The starting design is a 64-residue minibinder that lays its β-sheet against the endoribonuclease YbeY from Candidatus Nitrosacidococcus.

Target: MKVTTHVQYTIPNAKNFPSKLDFKLWVKTTLADHLKNTQVTIRIVHAQEMEDLNWRYRGKKGTTNILSFPISDTLSIASYKIPLGDLIICAPVVAREALEQNKDEKAHWAHLTIHGVLHLLGFDHQYEDEAQYMEAKEIAILEQLGYSHPYEINSE

Starting design: MKYWTLSHEYIDDDGNKIRIIQIFIDDPNVDPNERFVKVEVIYKGKRILFEKDENGKYVPVKEE

Structure prediction before any mutation:
């Protein structure tokens, strides 16, 4: 299986953001054995671009942490499979949420990326049983990567 | 009807460009779940437009 992750940093001063290798690892781990030759694009944006996208895509004012734009797997072009889609992640929102939740910021980036990739795969959390299944996958992937469970309390 | 787009370029294993253009209805009064309506794909000199059918699948409608 080949997984290609394209990361576009649109904000200068990217030293506080995860590296391309971080995103590649998170996406590859989430996509484990399910797909052959897969591509995902991650775009790191500031608040103004996210506000515009959130308004156009969801009809909601303000920013959000992540938007997912899946591309249907029923598309095909000769011998090339269509990429999964795009994740748009708003760096200032991620930083604010990590601070507010007393969470390691890199762990929060990882969680949001994993969550976004699961959405690109067609997972949904509209119903309780689907949400529980999706949450369980997120937890398992985060633990495999060495991050704390999102709902775990500091304990030894 | 107004549209907005997200376009992205990818490279296949042989170095060929593939451009994928997602096309959305630009109207906040349309249900968000109904706004993603078309995909245009440009690959190896071919342009293929895909639209949702009644089952929600994207199918090609015109090549040029």
């Amino acid at each position: 299986m080949k997984v290609t992750t394209h990361v576009q940093y649109t904000i200068p001063n990217a030293k506080n953001f995860p590296s391309k290798l971080d995103f590649k690892l998170w996406v590859k781990t989430t996509l484990a054995d399910h797909l052959k030759n897969t591509q995902v694009t991650i775009r790191i944006v500031h608040a103004q671009e996210m506000e515009d996208l959130n308004w156009r895509y969801r009809g909601k004012k303000g920013t959000t942490n992540i938007l997912s734009f899946p591309i249907s797997d029923t598309l095909s072009i000769a011998s090339y499979k269509i990429p999964l889609g795009d994740l748009i992640i708003c760096a200032p929102v991620v930083a604010r949420e990590a601070l507010e939740q007393n969470k390691d910021e890199k762990a929060h980036w990882a969680h949001l990326t994993i969550h976004g990739v699961l959405h690109l795969l067609g997972f949904d959390h509209q119903y309780e049983d689907e949400a529980q299944y999706m949450e369980a996958k997120e937890i398992a992937i985060l633990e495999q990567l060495g991050y704390s469970h999102p709902y775990e309390i500091n304990s030894e | 009807m107004k549209y907005w787009t997200l376009s992205h370029e990818y490279i296949d294993d042989d170095g060929n460009k593939i451009r994928i253009i997602q096309i959305f209805i630009d109207d906040p009064n349309v249900d968000p779940n109904e706004r993603f309506v078309k995909v245009e794909v440009i690959y190896k000199g071919k342009r293929i437009l895909f639209e949702k059918d009644e089952n929600g699948k994207y199918v090609p409608v015109k090549e040029e």

The binder's first strand runs from a target helix, where Trp4 meets target Leu53, Arg56 and Tyr57, across the target's sheet at Phe69 and Asp86. Its later strands cover the target loop from Ile71 to Pro83. All structures and binding effects described here are computed predictions, not measurements. Each variant is made from the working design, the best one so far.

## Variant 1: I20L+P28F+Y58T

Binder Ile20 rests on target Ile71 and Pro83, and Pro28 on target Trp55. Tyr58 contacts target Ser72 and Leu75, with a backbone hydrogen bond to Thr74. Replacing all three is computed to be unfavorable. The variant cannot be placed reliably, so the cause is unresolved.

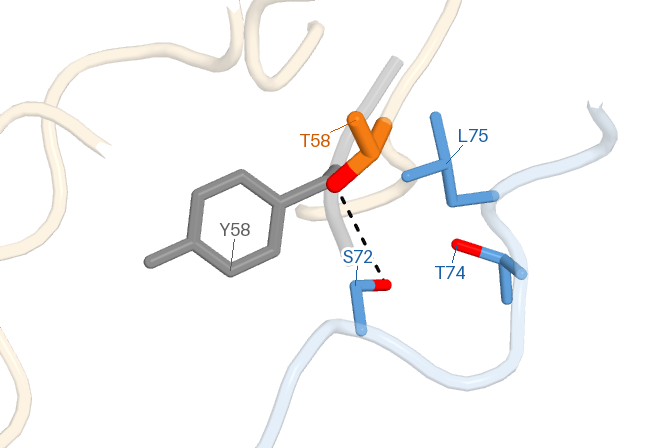
Y58T beside target Ser72, Thr74 and Leu75, with the old side chain gray, the new one orange and target residues blue. Each close-up shows one of several predicted models, with close polar atoms joined by dashes; the text follows the consensus of the predictions, so the two can differ.

## Variant 2: F50Y

This mutation adds a hydroxyl to binder Phe50, which lies against target Leu75 from the fourth strand. Predicted binding is essentially unchanged, and the mutation is not kept. The model is too uncertain to locate the hydroxyl.

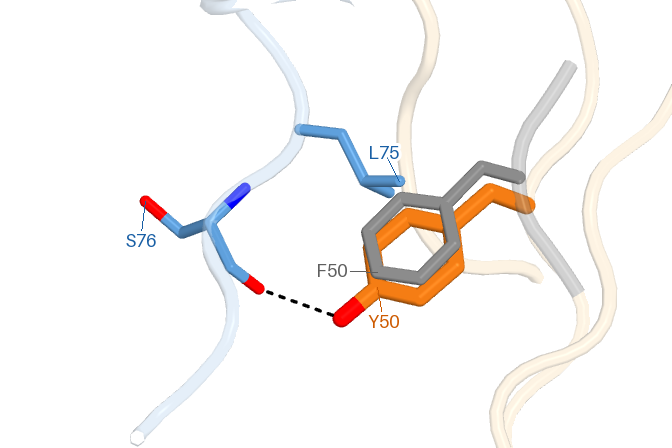
F50Y near target Leu75 and Ser76.

## Variant 3: Y10K+I18Q

Binder Tyr10 contacts target His6, Gln39 and Pro83 and hydrogen-bonds to Thr41 and Asp86, while Ile18 touches target Tyr80. The pair is predicted to weaken binding. No dependable structure results, but flexible polar side chains may cover these surfaces poorly.

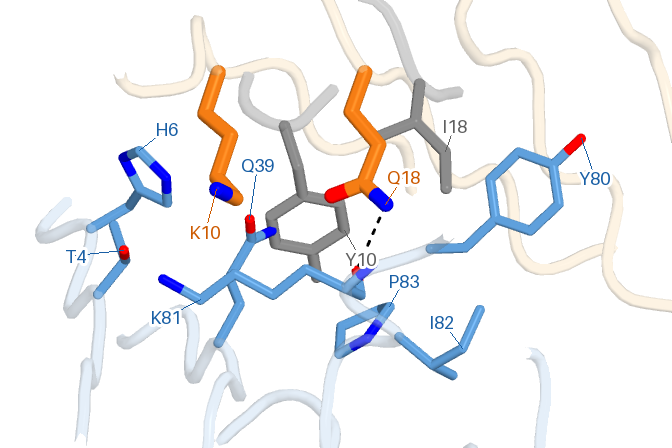
Y10K+I18Q with target His6, Gln39, Tyr80 and Pro83.

## Variant 4: F24H

Phe24, on the binder's second strand, sits against the rings of target Tyr57 and Phe69. Histidine here is predicted to be damaging. Its contacts are uncertain, though a smaller, more polar ring plausibly suits this aromatic patch less well.

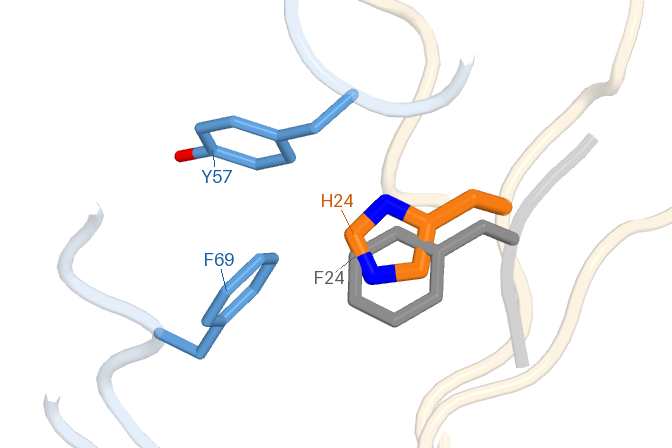
F24H beside target Tyr57 and Phe69.

## Variant 5: P28Y+Y58H

Binder Pro28 touches target Trp55 from a loop, and Tyr58 lies along target Ser72, Thr74 and Leu75. The mutations are predicted to be tolerated, but bring no gain and are set aside. Neither new ring can be positioned with confidence.

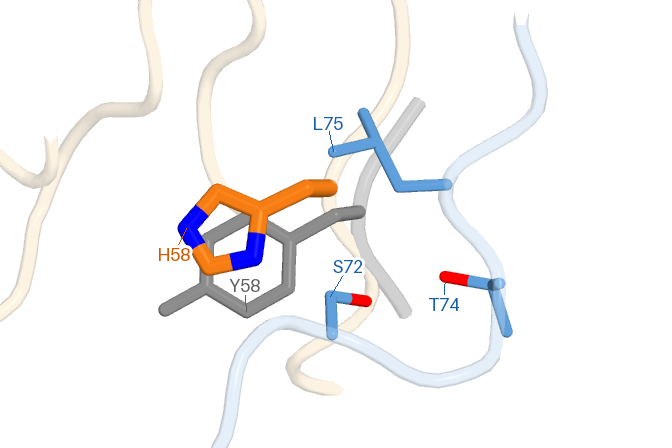
Y58H with target Ser72, Thr74 and Leu75.

## Variant 6: I20M+P32M+K57R

Binder Ile20 meets target Ile71 and Pro83, Pro32 meets target Arg58, and Lys57 meets target Thr74. Predicted binding is weaker, with no trustworthy geometry to explain it. Both replacements of Ile20 so far accompany losses, but neither is tested alone.

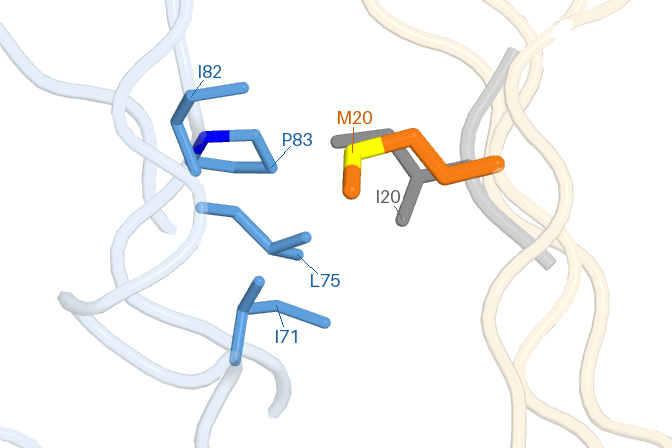
I20M among target Ile71, Leu75, Ile82 and Pro83.

## Variant 7: D12L+K57Q+Y58M

Binder Asp12 grazes target Tyr80, while Lys57 and Tyr58 adjoin the target loop around Thr74. The combination is computed to be neutral, and its contacts remain undefined. The starting sequence is still the working design.

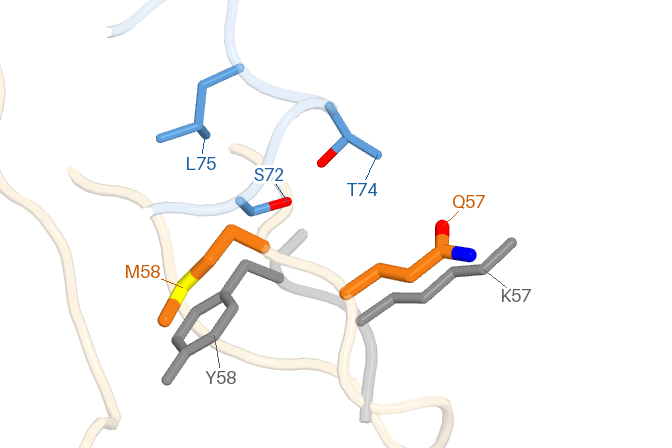
K57Q+Y58M near target Ser72, Thr74 and Leu75.

## Variant 8: L6Y+Y58F

Leu6, on the binder's first strand, touches only target Phe69, and Tyr58 contacts target Ser72, Thr74 and Leu75. The pair is predicted to strengthen binding and enters the working design.

Tyr6 keeps target Phe69, reaches Ile88 and hydrogen-bonds to Asp86. Phe58 gives up target Leu75, and binder Trp4 gains a hydrogen bond to the target Arg56 backbone. Tyrosine's ring and hydroxyl seem well matched to a hydrophobic patch bordered by an acid, although its contribution is not isolated.

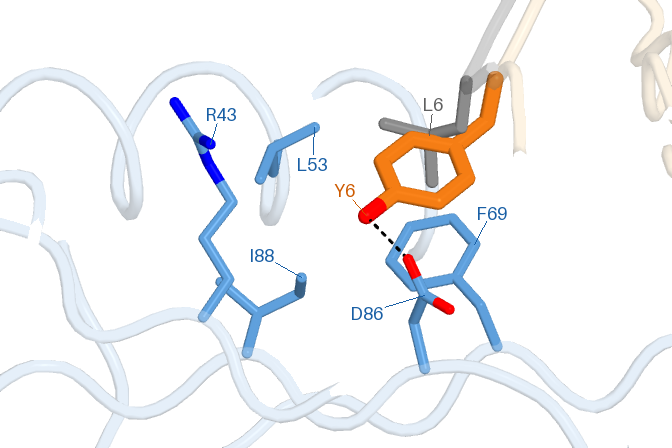
L6Y with target Phe69, Asp86 and Ile88.

## Variant 9: Y10R+Y43F+F58H

Binder Tyr10 now contacts target His6 and Pro83 and hydrogen-bonds to Thr41. Tyr43 rests on target Ile77 and Tyr80, and Phe58 adjoins target Ser72 and Thr74. The variant is computed to be unfavorable. Its placement is unreliable, but a positive charge at position 10 may fit poorly, as lysine also accompanies a loss.

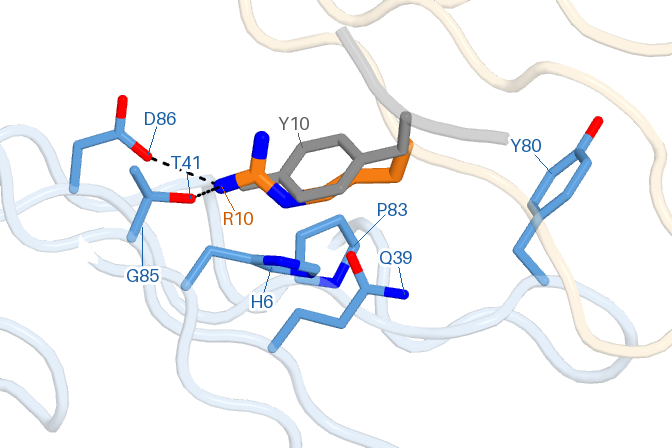
Y10R among target His6, Thr41, Pro83 and Asp86.

## Variant 10: Y6W+Y10I+F58Y

Binder Tyr6 and Tyr10 hydrogen-bond to target Asp86 and Thr41, respectively, and Phe58 lies on target Ser72. Predicted binding is weaker. Trp6 preserves the bond to Asp86, but Ile10 loses target His6 and Thr41, and Tyr58 only skims the loop. The loss may therefore arise at positions 10 or 58.

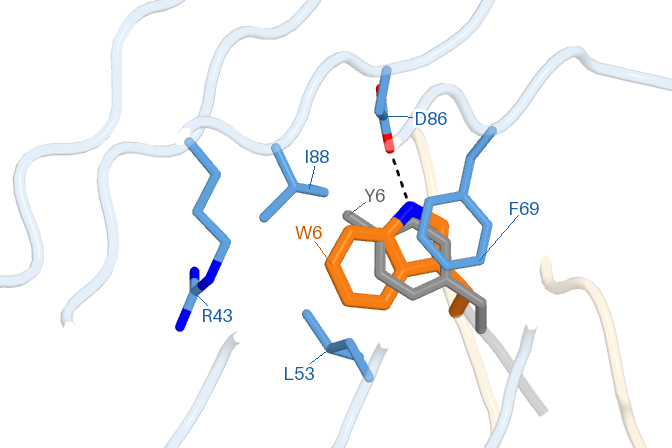
Y6W with target Leu53, Phe69, Asp86 and Ile88.

## Variant 11: Y10F

This mutation removes the hydroxyl of binder Tyr10, which bonds to target Thr41 while its ring meets His6 and Pro83. It is predicted to be tolerated without benefit and is not adopted. Phe10 contacts target Gln39 and Pro83, and binder His8 gains target Gly85, suggesting that the hydrogen bond is dispensable.

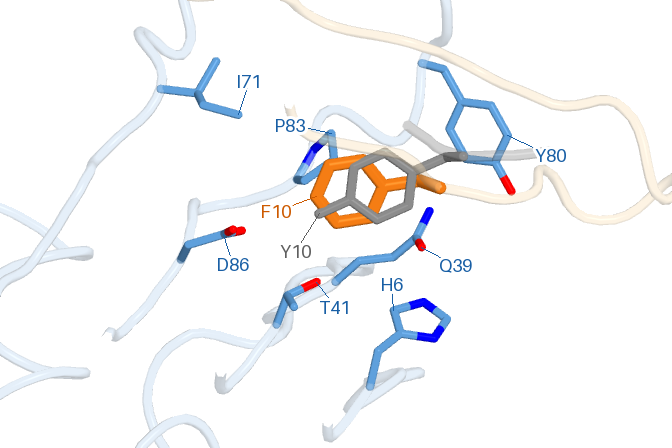
Y10F near target His6, Gln39, Thr41 and Pro83.

## Variant 12: F50Y

Binder Phe50, still against target Leu75, again becomes tyrosine, now alongside Tyr6 and Phe58. The mutation is predicted to be advantageous and is carried forward.

The ring retains Leu75 and the hydroxyl bonds to the target Ser76 backbone, probably securing that loop. Elsewhere, binder Tyr10 gains target Ile71 but loses its bond to Thr41, and Val41 and Tyr43 shed contacts with the target loop. The earlier neutral result suggests that the benefit depends on the surrounding sequence.

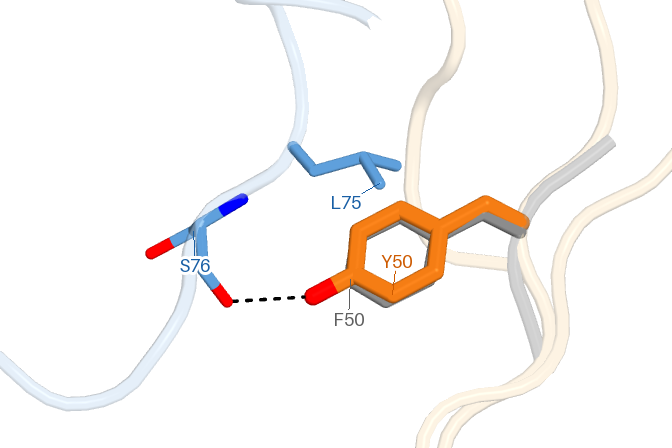
F50Y beside target Leu75 and Ser76.

## Variant 13: D12Y+F24Q+F36W

Binder Asp12 brushes target Tyr80, Phe24 sits on target Tyr57 and Phe69, and Phe36 has no consistent partner. The set is predicted to be severely damaging. Tyr12 gains contacts, including a bond to the target Lys81 backbone, and Trp36 hardly engages. Gln24 loses target Phe69, and binder Tyr6 loses target Ile88. Disrupted hydrophobic packing is a plausible cause, consistent with F24H.

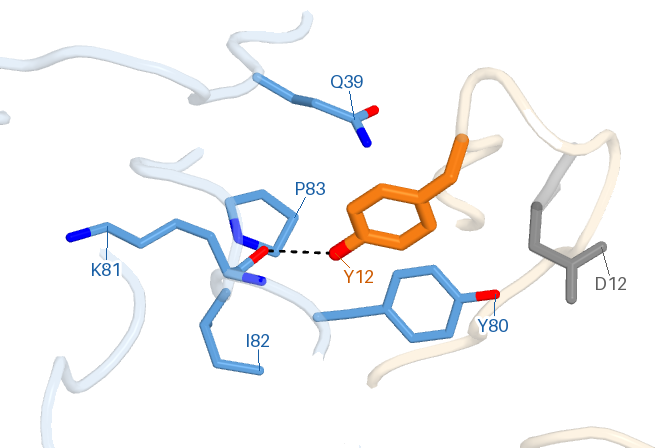
D12Y with target Gln39, Tyr80 and Lys81.

## Variant 14: S7E+Y10F+P60K

Binder Ser7 and Pro60 make no lasting target contact, while Tyr10 touches target Gln39, Ile71 and Pro83 and bonds to Asp86. Predicted binding is much stronger, and this becomes the working design.

Phe10 settles among target His6, Gln39, Val40, Thr41, Ile71, Pro83 and Gly85. Glu7 only grazes target Asp86, and Lys60 stays off the interface. Fuller burial of the ring may explain the gain, but Y10F alone is neutral in an earlier background, so Glu7, Lys60 or Tyr50 probably contributes.

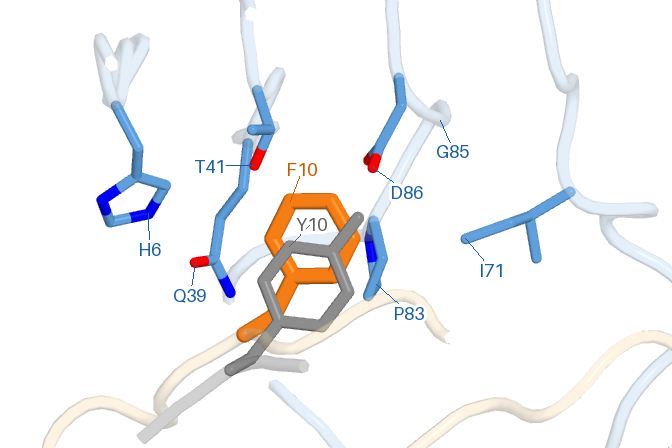
Y10F among target His6, Gln39, Thr41, Ile71, Pro83 and Gly85.

## Variant 15: F10Y+I18F

Binder Phe10 occupies the pocket around target Thr41 and Pro83, and Ile18 touches target Ile77. The pair is computed to be strongly unfavorable. Tyr10 hydrogen-bonds to target Thr41, Gly85 and Asp86, and Phe18 adds target Pro83, while binder Tyr43 loses its bond to the target Ala78 backbone. These contacts do not readily explain so large a loss. Burying the hydroxyl or crowding position 18 may be costly.

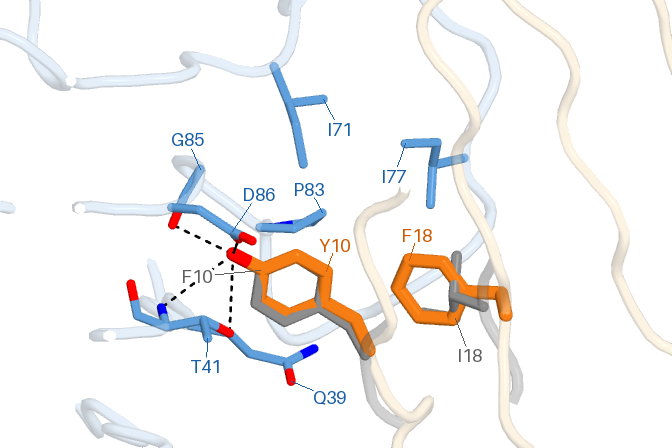
F10Y+I18F with target Thr41, Ile77, Pro83, Gly85 and Asp86.

## Variant 16: D12W+Q22H+R35S

Binder Asp12 lightly touches target Ser79. Gln22 hydrogen-bonds to the target backbone at Pro70, and Arg35 does so at Trp55 and Arg56. The mutations are predicted to weaken binding sharply. No reliable arrangement emerges, but losing these backbone anchors could be responsible.

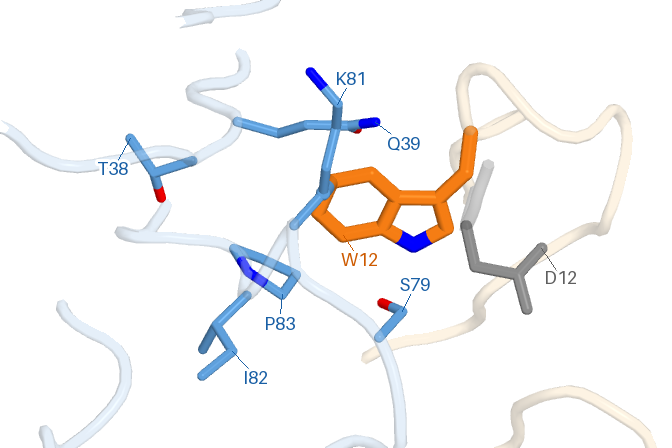
D12W near target Gln39, Ser79 and Lys81.

## Variant 17: E34K

This mutation reverses the charge of Glu34, a binder loop residue without a stable target contact. Predicted binding is about the same, and glutamate stays. Lys34 also finds no partner, which likely explains the indifference.

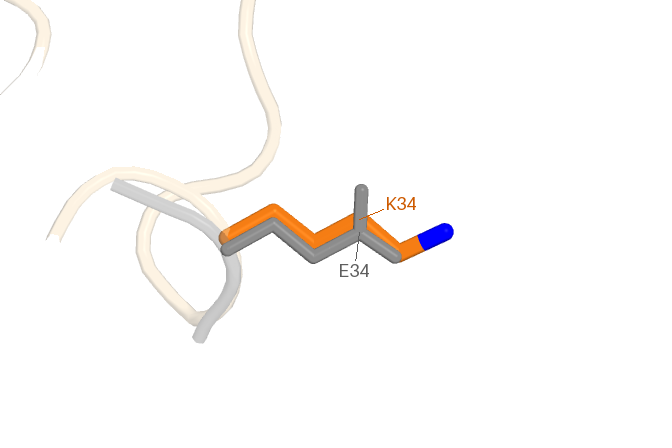
E34K, with no target residue close enough to draw.

## Variant 18: F10Q+D13Q

Binder Phe10 fills its pocket, while Asp13 contacts target Tyr80 and forms a salt bridge with Lys81. The pair is predicted to be highly damaging. Gln10 keeps only target Gln39 and Pro83, Gln13 disengages, and binder Ile11 loses its backbone bond to Gln39. Either mutation could loosen this end of the strand.

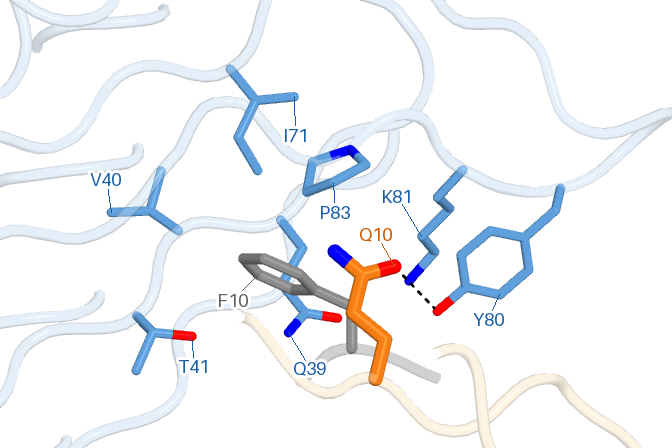
F10Q among target Gln39, Val40, Thr41, Ile71 and Pro83.

## Variant 19: F10V

Binder Phe10, spanning the pocket from target His6 to Gly85, is replaced alone. Predicted binding is much weaker. Val10 reaches only target Gln39 and Pro83, and the backbone bond of binder Ile11 is lost again. Hydrophobicity without the ring's size appears insufficient.

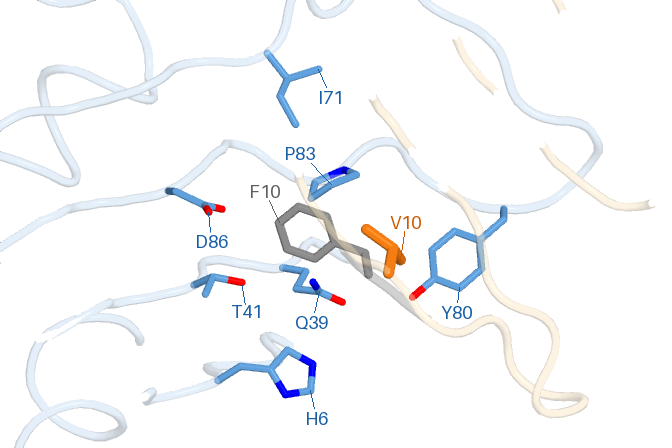
F10V with target His6, Gln39, Thr41 and Pro83.

## The resulting design

The best design is variant 14, carrying L6Y+S7E+Y10F+F50Y+Y58F+P60K. Its interface is modelled confidently, and its predicted binding is far stronger than that of the starting design.

Final design: MKYWTYEHEFIDDDGNKIRIIQIFIDDPNVDPNERFVKVEVIYKGKRILYEKDENGKFVKVKEE

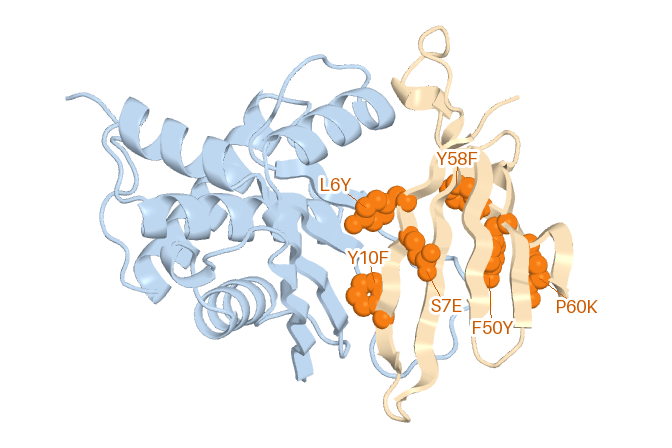
The final complex, with the target pale blue, the binder pale orange and side chains that differ from the start as orange spheres.

The predictions favor a binder sheet that presents aromatic side chains. Phenylalanine at position 10 fills the pocket by target Thr41 and Pro83, while Trp4 and Phe24 cover target Tyr57 and Phe69. Tyrosine suits positions 6 and 50, where its ring has hydrophobic neighbors and its hydroxyl reaches target Asp86 or the Ser76 backbone. Binder Ile18 and Ile20 supply nonpolar contact with the target loop. His8, Asp13, Gln22 and Arg35 add polar anchors, though none of these six is tested alone.

The predictions disfavor a small side chain at position 10 and a polar one at position 24. Less directly, they argue against polar or charged residues at position 10, and against replacing Ile20 or the anchors at 22 and 35. Extra hydrogen bonds do not ensure stronger predicted binding, and a mutation that is neutral in one sequence can be favorable in another.